Designing a nanobody against a Ruegeria GFA family protein

Target, a GFA family protein from Ruegeria: MAAAICTGQCLCGKIEVRISGSPEFSVLCFCLDCQKISGGGHLPQSAYLGQHVAISGEPKLYSWESDAGNTVSLGYCSDCGSPIYKATSKMPEFLFVAVGVLGDHSGFESPHMAFVENCRDWDRSRDLKLKGPLQ

Starting nanobody, numbered sequentially: QVQLVESGGGLVQAGGSLRLSCAASGIIFSEANMAWYRQDPGKQRALVARIYPVGTITYDDSVKGRFTISRDNAKNTVHLQMNSLKPEDTAVYYCNADFFTTGKDYWGQGTQVTVSS

The predicted pose of the binder on its target:
Amino acid sequence: MAAAICTGQCLCGKIEVRISGSPEFSVLCFCLDCQKISGGGHLPQSAYLGQHVAISGEPKLYSWESDAGNTVSLGYCSDCGSPIYKATSKMPEFLFVAVGVLGDHSGFESPHMAFVENCRDWDRSRDLKLKGPLQ
Amino acid sequence: QVQLVESGGGLVQAGGSLRLSCAASGIIFSEANMAWYRQDPGKQRALVARIYPVGTITYDDSVKGRFTISRDNAKNTVHLQMNSLKPEDTAVYYCNADFFTTGKDYWGQGTQVTVSS
Repeated sequence: MAAAICTGQCLCGKIEVRISGSPEFSVLCFCLDCQKISGGGHLPQSAYLGQHVAISGEPKLYSWESDAGNTVSLGYCSDCGSPIYKATSKMPEFLFVAVGVLGDHSGFESPHMAFVENCRDWDRSRDLKLKGPLQ
Repeated sequence: QVQLVESGGGLVQAGGSLRLSCAASGIIFSEANMAWYRQDPGKQRALVARIYPVGTITYDDSVKGRFTISRDNAKNTVHLQMNSLKPEDTAVYYCNADFFTTGKDYWGQGTQVTVSS
């Protein structure tokens, strides 16, 4: 087996991800589905060739049709809820790994921004009204 | 205005070769997933080959080893070198540009490839 460049795991540790190649590209996706998956304003993802991703622990799949008619699948941990990866029939060569479950050396650099028209005001750093530290 | 213009189609004998070209304008070509599809009358378009911005390539199994897709980002062109052509390769071939960041999808008008026995 090729040595992993990067590893990751879900919150409870039952699902483990081992990656043996660099990401082909990375994205911050602001579409409404990705917001629901992340529970935040966007979902950071890195695209890997499927052959470069080894997943253990049997993620559960949830699938749906996108507005454009593509089948999208979310692999997640059924015990802790962590999103692990997305797959889409539009780009079947890739698995889009949720970067939040990956450890050091993920290679998440210079991401593309997708569906930025859906970016929430509270997810823009210039629009945040940050409170100062408590004394 | 987005335009995808195919060229290089035509009539060729079985065993022959053709090179298809697609010139793109009005898009950020370096960010596009470029592909060739083909369509027989009365059927849906089927993927032949795809090349991603980072250079990853996928071929339909029926053309592996015979067809080669390539892109030239400096000239905004994508090519399909078709070798060892068979009568079943006869179809209209379409250039496709797809942008995952916007979900937008663009098609050329197609070019006929006819392989005679």

All structures here are computed, and the effect of each swap is inferred from a model's assessment of the interface rather than measured.

1. What does Y52F do in the nanobody's CDR2, where Y52 lies against the target's M91, E93 and F94 and hydrogen-bonds to E93? Result: Predicted affinity decreases, and the model finds no reliable placement for the binder. Only the hydroxyl is removed, so a ring this large may need a polar tip to sit well beside acidic E93.

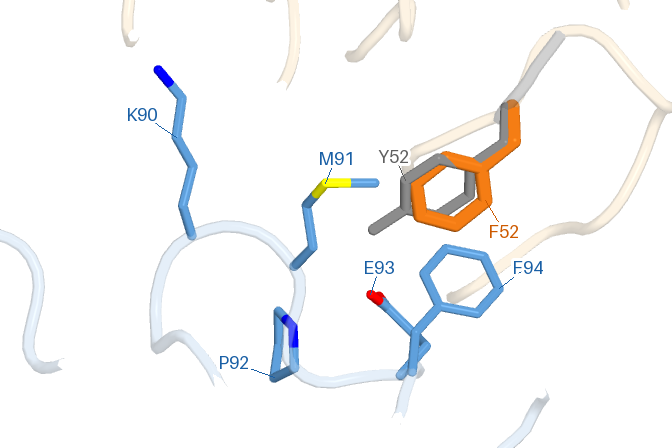
Y52F near the target's M91, E93 and F94, with the old side chain gray, the new one orange and target residues blue. Only one of the repeated predictions is pictured each time, with dashes for its possible hydrogen bonds; the text counts only contacts that most of the models share.

2. What if Y52L replaces that same ring and hydroxyl with a branched aliphatic group? Result: Predicted affinity is about unchanged, so Y52 stays. L52 rests on the target's F25 and F94, while binder R50 gains contact with M91 and a hydrogen bond to the K90 backbone. These gains may offset the missing bond to E93 and the contacts lost by binder T56 and F100.

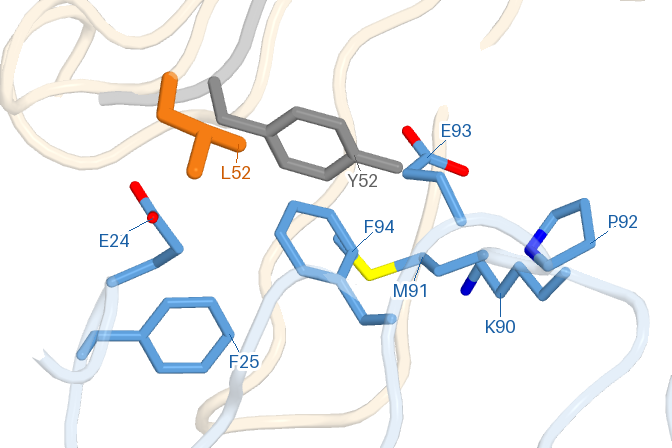
Y52L with the target's F25, M91, E93 and F94.

3. How do Y52N, V54Y and F100Y fare together? Besides Y52, they replace V54, which touches the target's E24, and CDR3's F100, which meets its F25, V27, M91 and H112. Result: The calculation disfavors the set, and the binding geometry is uncertain. A hydroxyl may suit F100's largely nonpolar surroundings poorly, but any of the swaps could be responsible.

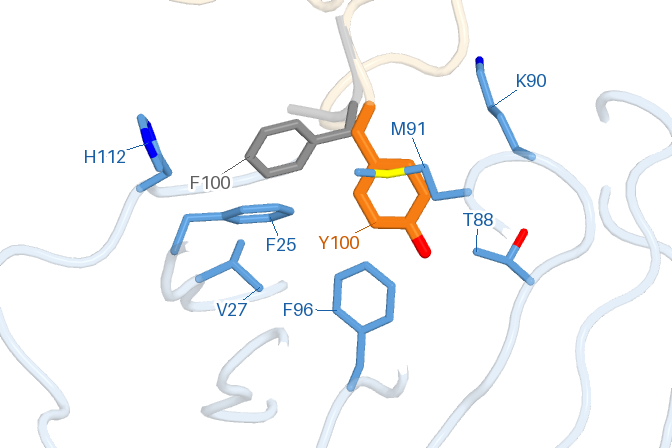
F100Y among the target's F25, V27, M91 and H112.

4. What about D98E, T102P and G103Q in CDR3? D98 forms a salt bridge with the target's K90, T102 grazes F115, and G103 brushes both. Result: The combination is predicted to weaken binding, with no dependable docked structure. Adding proline and removing glycine could reshape the loop, and the longer acid could misalign the salt bridge.

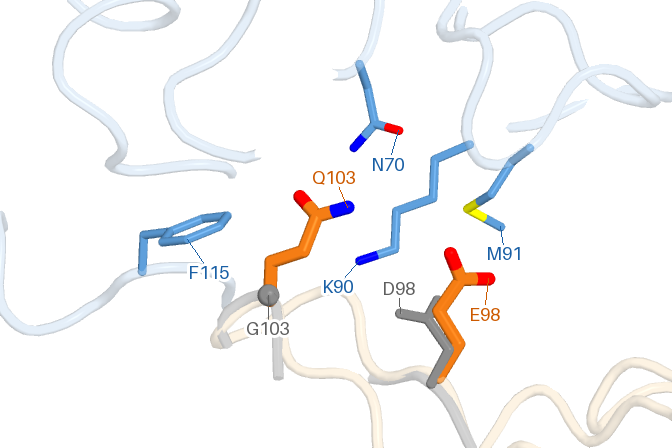
D98E and G103Q near the target's K90 and F115.

5. How does the pair Y52E and D98E behave, altering the binder's links to the target's E93 and K90? Result: It is computed to be unfavorable, and the complex is poorly defined. E52 would plausibly be repelled by E93, though D98E may also contribute.

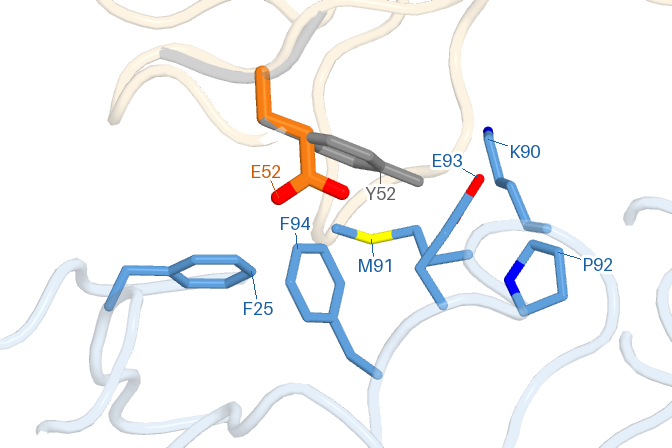
Y52E beside the target's M91, E93 and F94.

6. What happens with T101S? In CDR3, T101 packs against the target's M113 and A114 and makes a backbone hydrogen bond with F115. Result: Predicted affinity falls, leaving the binder's position unresolved. Serine can make the same backbone bond, so threonine's methyl probably helps through packing or by keeping this stretch extended.

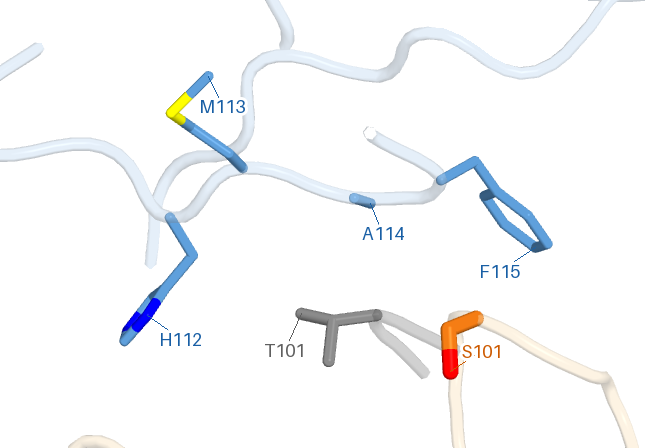
T101S alongside the target's M113, A114 and F115.

7. What follows from Y52V with G103Y? Y52 spans the target's M91, E93 and F94, while G103 only skims K90 and F115. Result: The pair is disfavored by the calculation, which settles on no clear arrangement. Valine may be too short to fill the site, or tyrosine may strain the CDR3 turn.

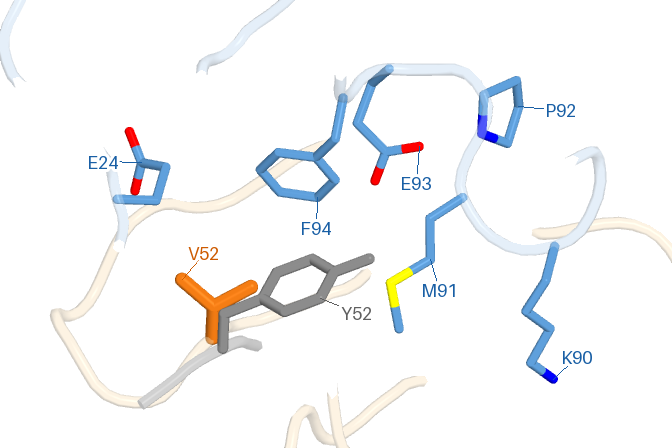
Y52V near the target's M91, E93 and F94.

8. What comes of N33Y, T56Y and T58K? CDR1's N33 grazes the target's M91. In CDR2, T56 hydrogen-bonds to E24 and touches F94, and T58 hydrogen-bonds to E93. Result: Binding is predicted to weaken, and no trustworthy complex emerges. Lysine could in principle pair with E93, but three larger side chains may crowd the interface.

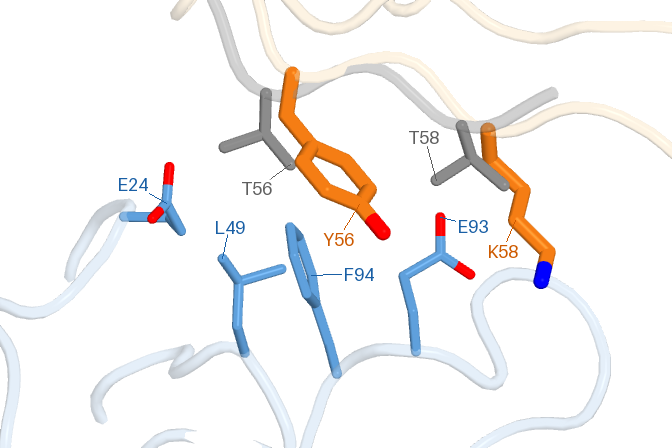
T56Y and T58K near the target's E24, E93 and F94.

9. How does the binder respond to Y52I, V54A and T58V? Y52 and T58 both hydrogen-bond to the target's E93, and V54 leans on E24. Result: Predicted affinity increases, making this the best design so far. I52 packs on the target's F25 and F94, A54 hardly reaches E24, and V58 keeps nonpolar contact with E93. As with leucine at 52, binder R50 engages M91 and the K90 backbone. Nonpolar packing apparently can make up for both hydrogen bonds, though no single swap can be credited.

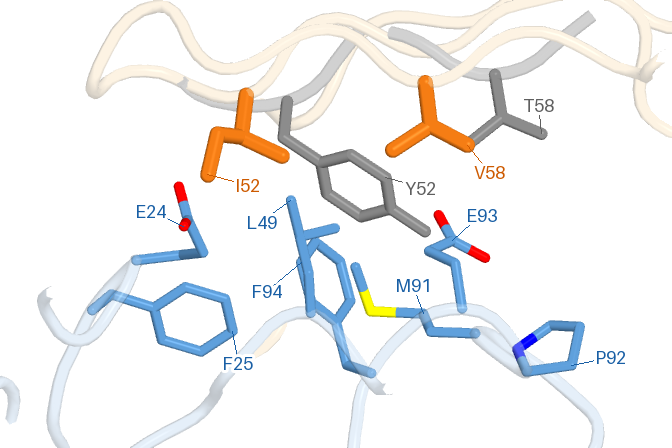
Y52I and T58V with the target's F25, E93 and F94.

10. What does P53F do to this new design, whose CDR2 proline makes no lasting contact with the target? Result: The swap is predicted to strengthen binding and is carried forward. F53 lies against the target's F25 and H112, so the gain likely comes from adding an aromatic ring where it can meet two others.

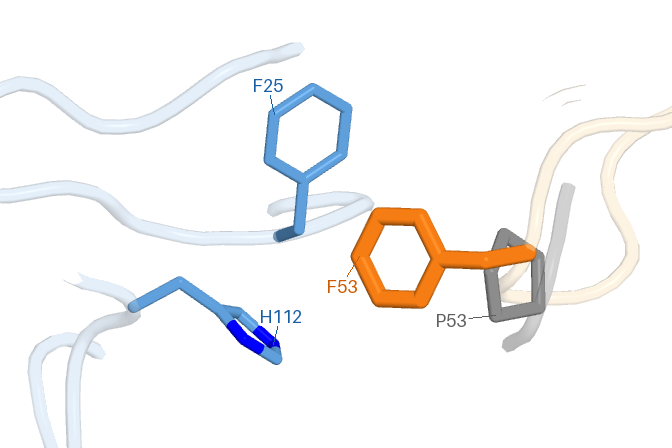
P53F with the target's F25 and H112.

11. What is the effect of T56I, given that T56 hydrogen-bonds to the target's E24 and touches F94? Result: Predicted affinity drops sharply, and the model cannot place the binder with confidence. Isoleucine is both bulkier and unable to hydrogen-bond, and either trait could be costly beside the charged E24.

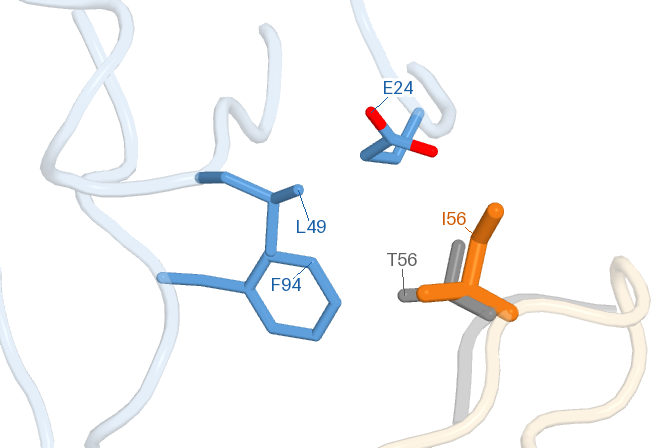
T56I near the target's E24, L49 and F94.

12. What about F53P together with D98T? F53 contacts the target's F25 and H112, and D98 rests against K90. Result: The calculation disfavors the pair. P53 has no persistent contact, and T98 only brushes K90. Undoing the aromatic gain of trial 10 could explain this alone, so the cost of losing the acid is unclear.

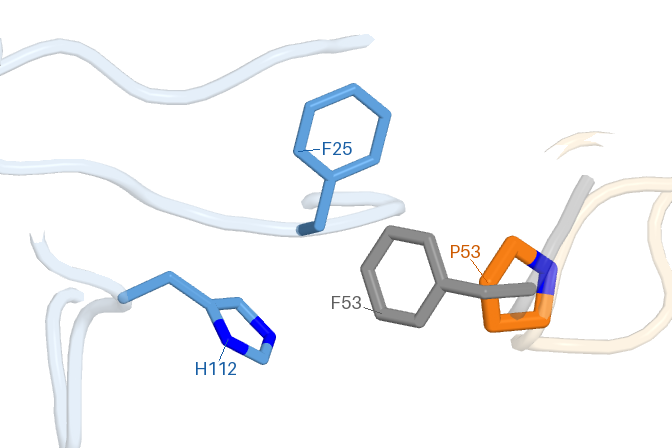
F53P beside the target's F25 and H112.

13. How do F100T and G103M compare with the best design so far? F100 covers the target's F25, V27 and H112, while G103 skims F115. Result: They are computed to be unfavorable. T100 retains only F25, and M103 now packs on F115. That added contact probably cannot replace the broad coverage of the ring.

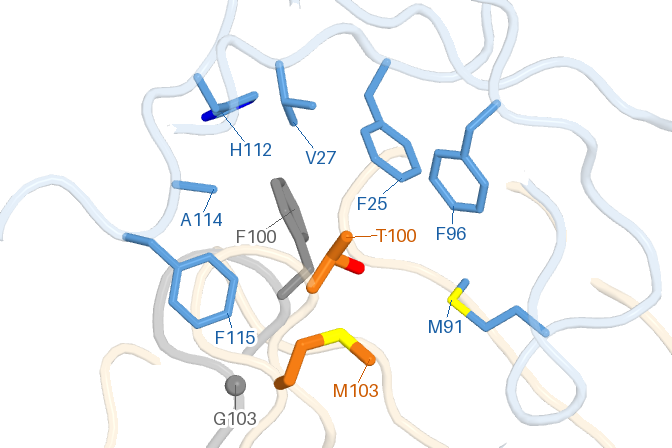
F100T and G103M with the target's F25, V27, H112 and F115.

14. What does D105E do in CDR3, where D105 forms a salt bridge with the target's K90? Result: Predicted affinity rises, and the swap is kept. E105 has no consistent contact with the target, so the contacts do not explain the gain.

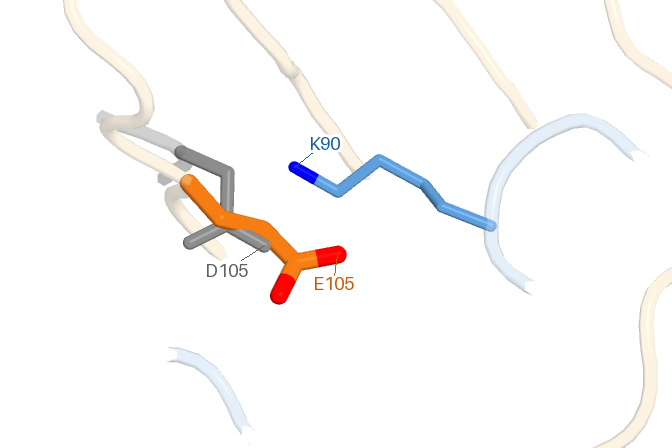
D105E and the target's K90.

15. What happens when I52Y and A54V restore two starting residues? I52 sits on the target's F25 and F94, and A54 just reaches E24. Result: The calculation favors the pair, which becomes the best design so far. Y52 regains the target's M91 and E93, including the hydrogen bond, and V54 now packs on F25. Binder R50 and T56 lose their hydrogen bonds to the K90 backbone and E24. Fuller packing may outweigh those losses, and the reversal suggests that these two swaps were not what helped in trial 9, or that their value depends on the rest of the design.

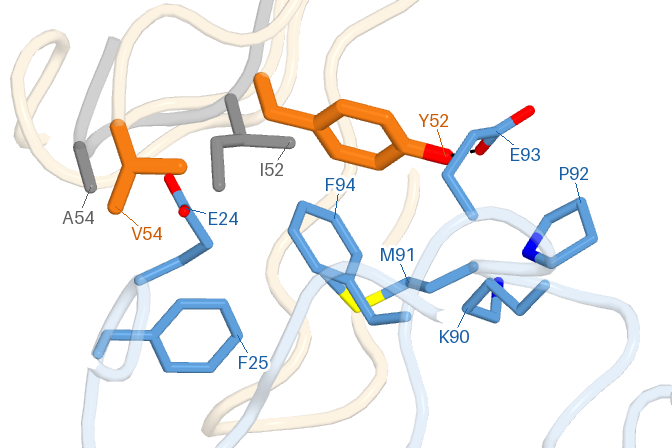
I52Y and A54V with the target's F25, M91, E93 and F94.

16. What do V58T, T101I and T102D bring? V58 touches the target's E93, T101 packs on A114 and bonds to the F115 backbone, and T102 grazes F115. Result: The set is predicted to weaken binding. T58 hydrogen-bonds to E93, and D102 hydrogen-bonds to the target's S66 and N70 and forms a salt bridge with K90. However, I101 touches F115 without the backbone bond, binder F100 leaves V27 and H112, and D98 leaves K90. CDR3 appears to shift, trading its established contacts for less useful ones.

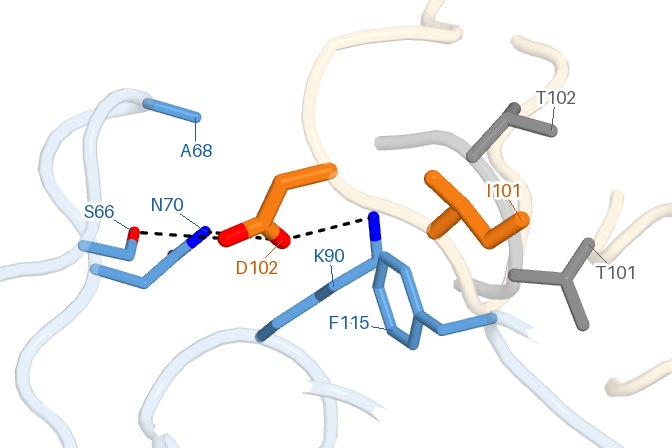
T101I and T102D with the target's S66, N70, K90 and F115.

The best design overall comes from trial 15 and carries P53F, T58V and D105E. Its predicted affinity is far higher than that of the start, although the modelled interface is only moderately confident.

Final nanobody: QVQLVESGGGLVQAGGSLRLSCAASGIIFSEANMAWYRQDPGKQRALVARIYFVGTIVYDDSVKGRFTISRDNAKNTVHLQMNSLKPEDTAVYYCNADFFTTGKEYWGQGTQVTVSS

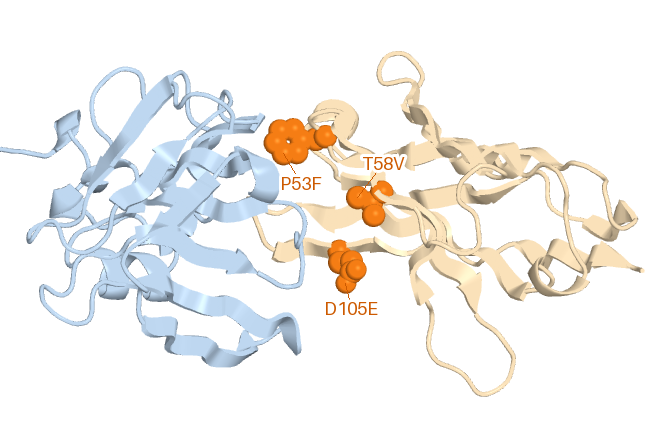
The final complex, with the target pale blue, the binder pale orange and side chains that differ from the start as orange spheres.

What does this target want from a binder? The predictions favor nonpolar and aromatic cover for its F25, V27, M91, F94 and H112, supplied by binder Y52, F53, V54 and F100. At 52, tyrosine also hydrogen-bonds to the target's E93, while leucine or isoleucine offers another way to pack. Threonine is favored at 56, beside the target's F94, and at 101, where the backbone pairs with F115. The best design also has valine at 58 against E93 and aspartate at 98 for K90, though neither was tested alone, and glutamate at 105 for reasons that remain unclear.

The clearest swaps to avoid are Y52F, T101S and especially T56I. Combinations that shrink F100 or replace G103 are also disfavored. Extra hydrogen bonds and salt bridges do not reliably raise predicted affinity, particularly when they come at the expense of the aromatic packing and the backbone pairing of CDR3.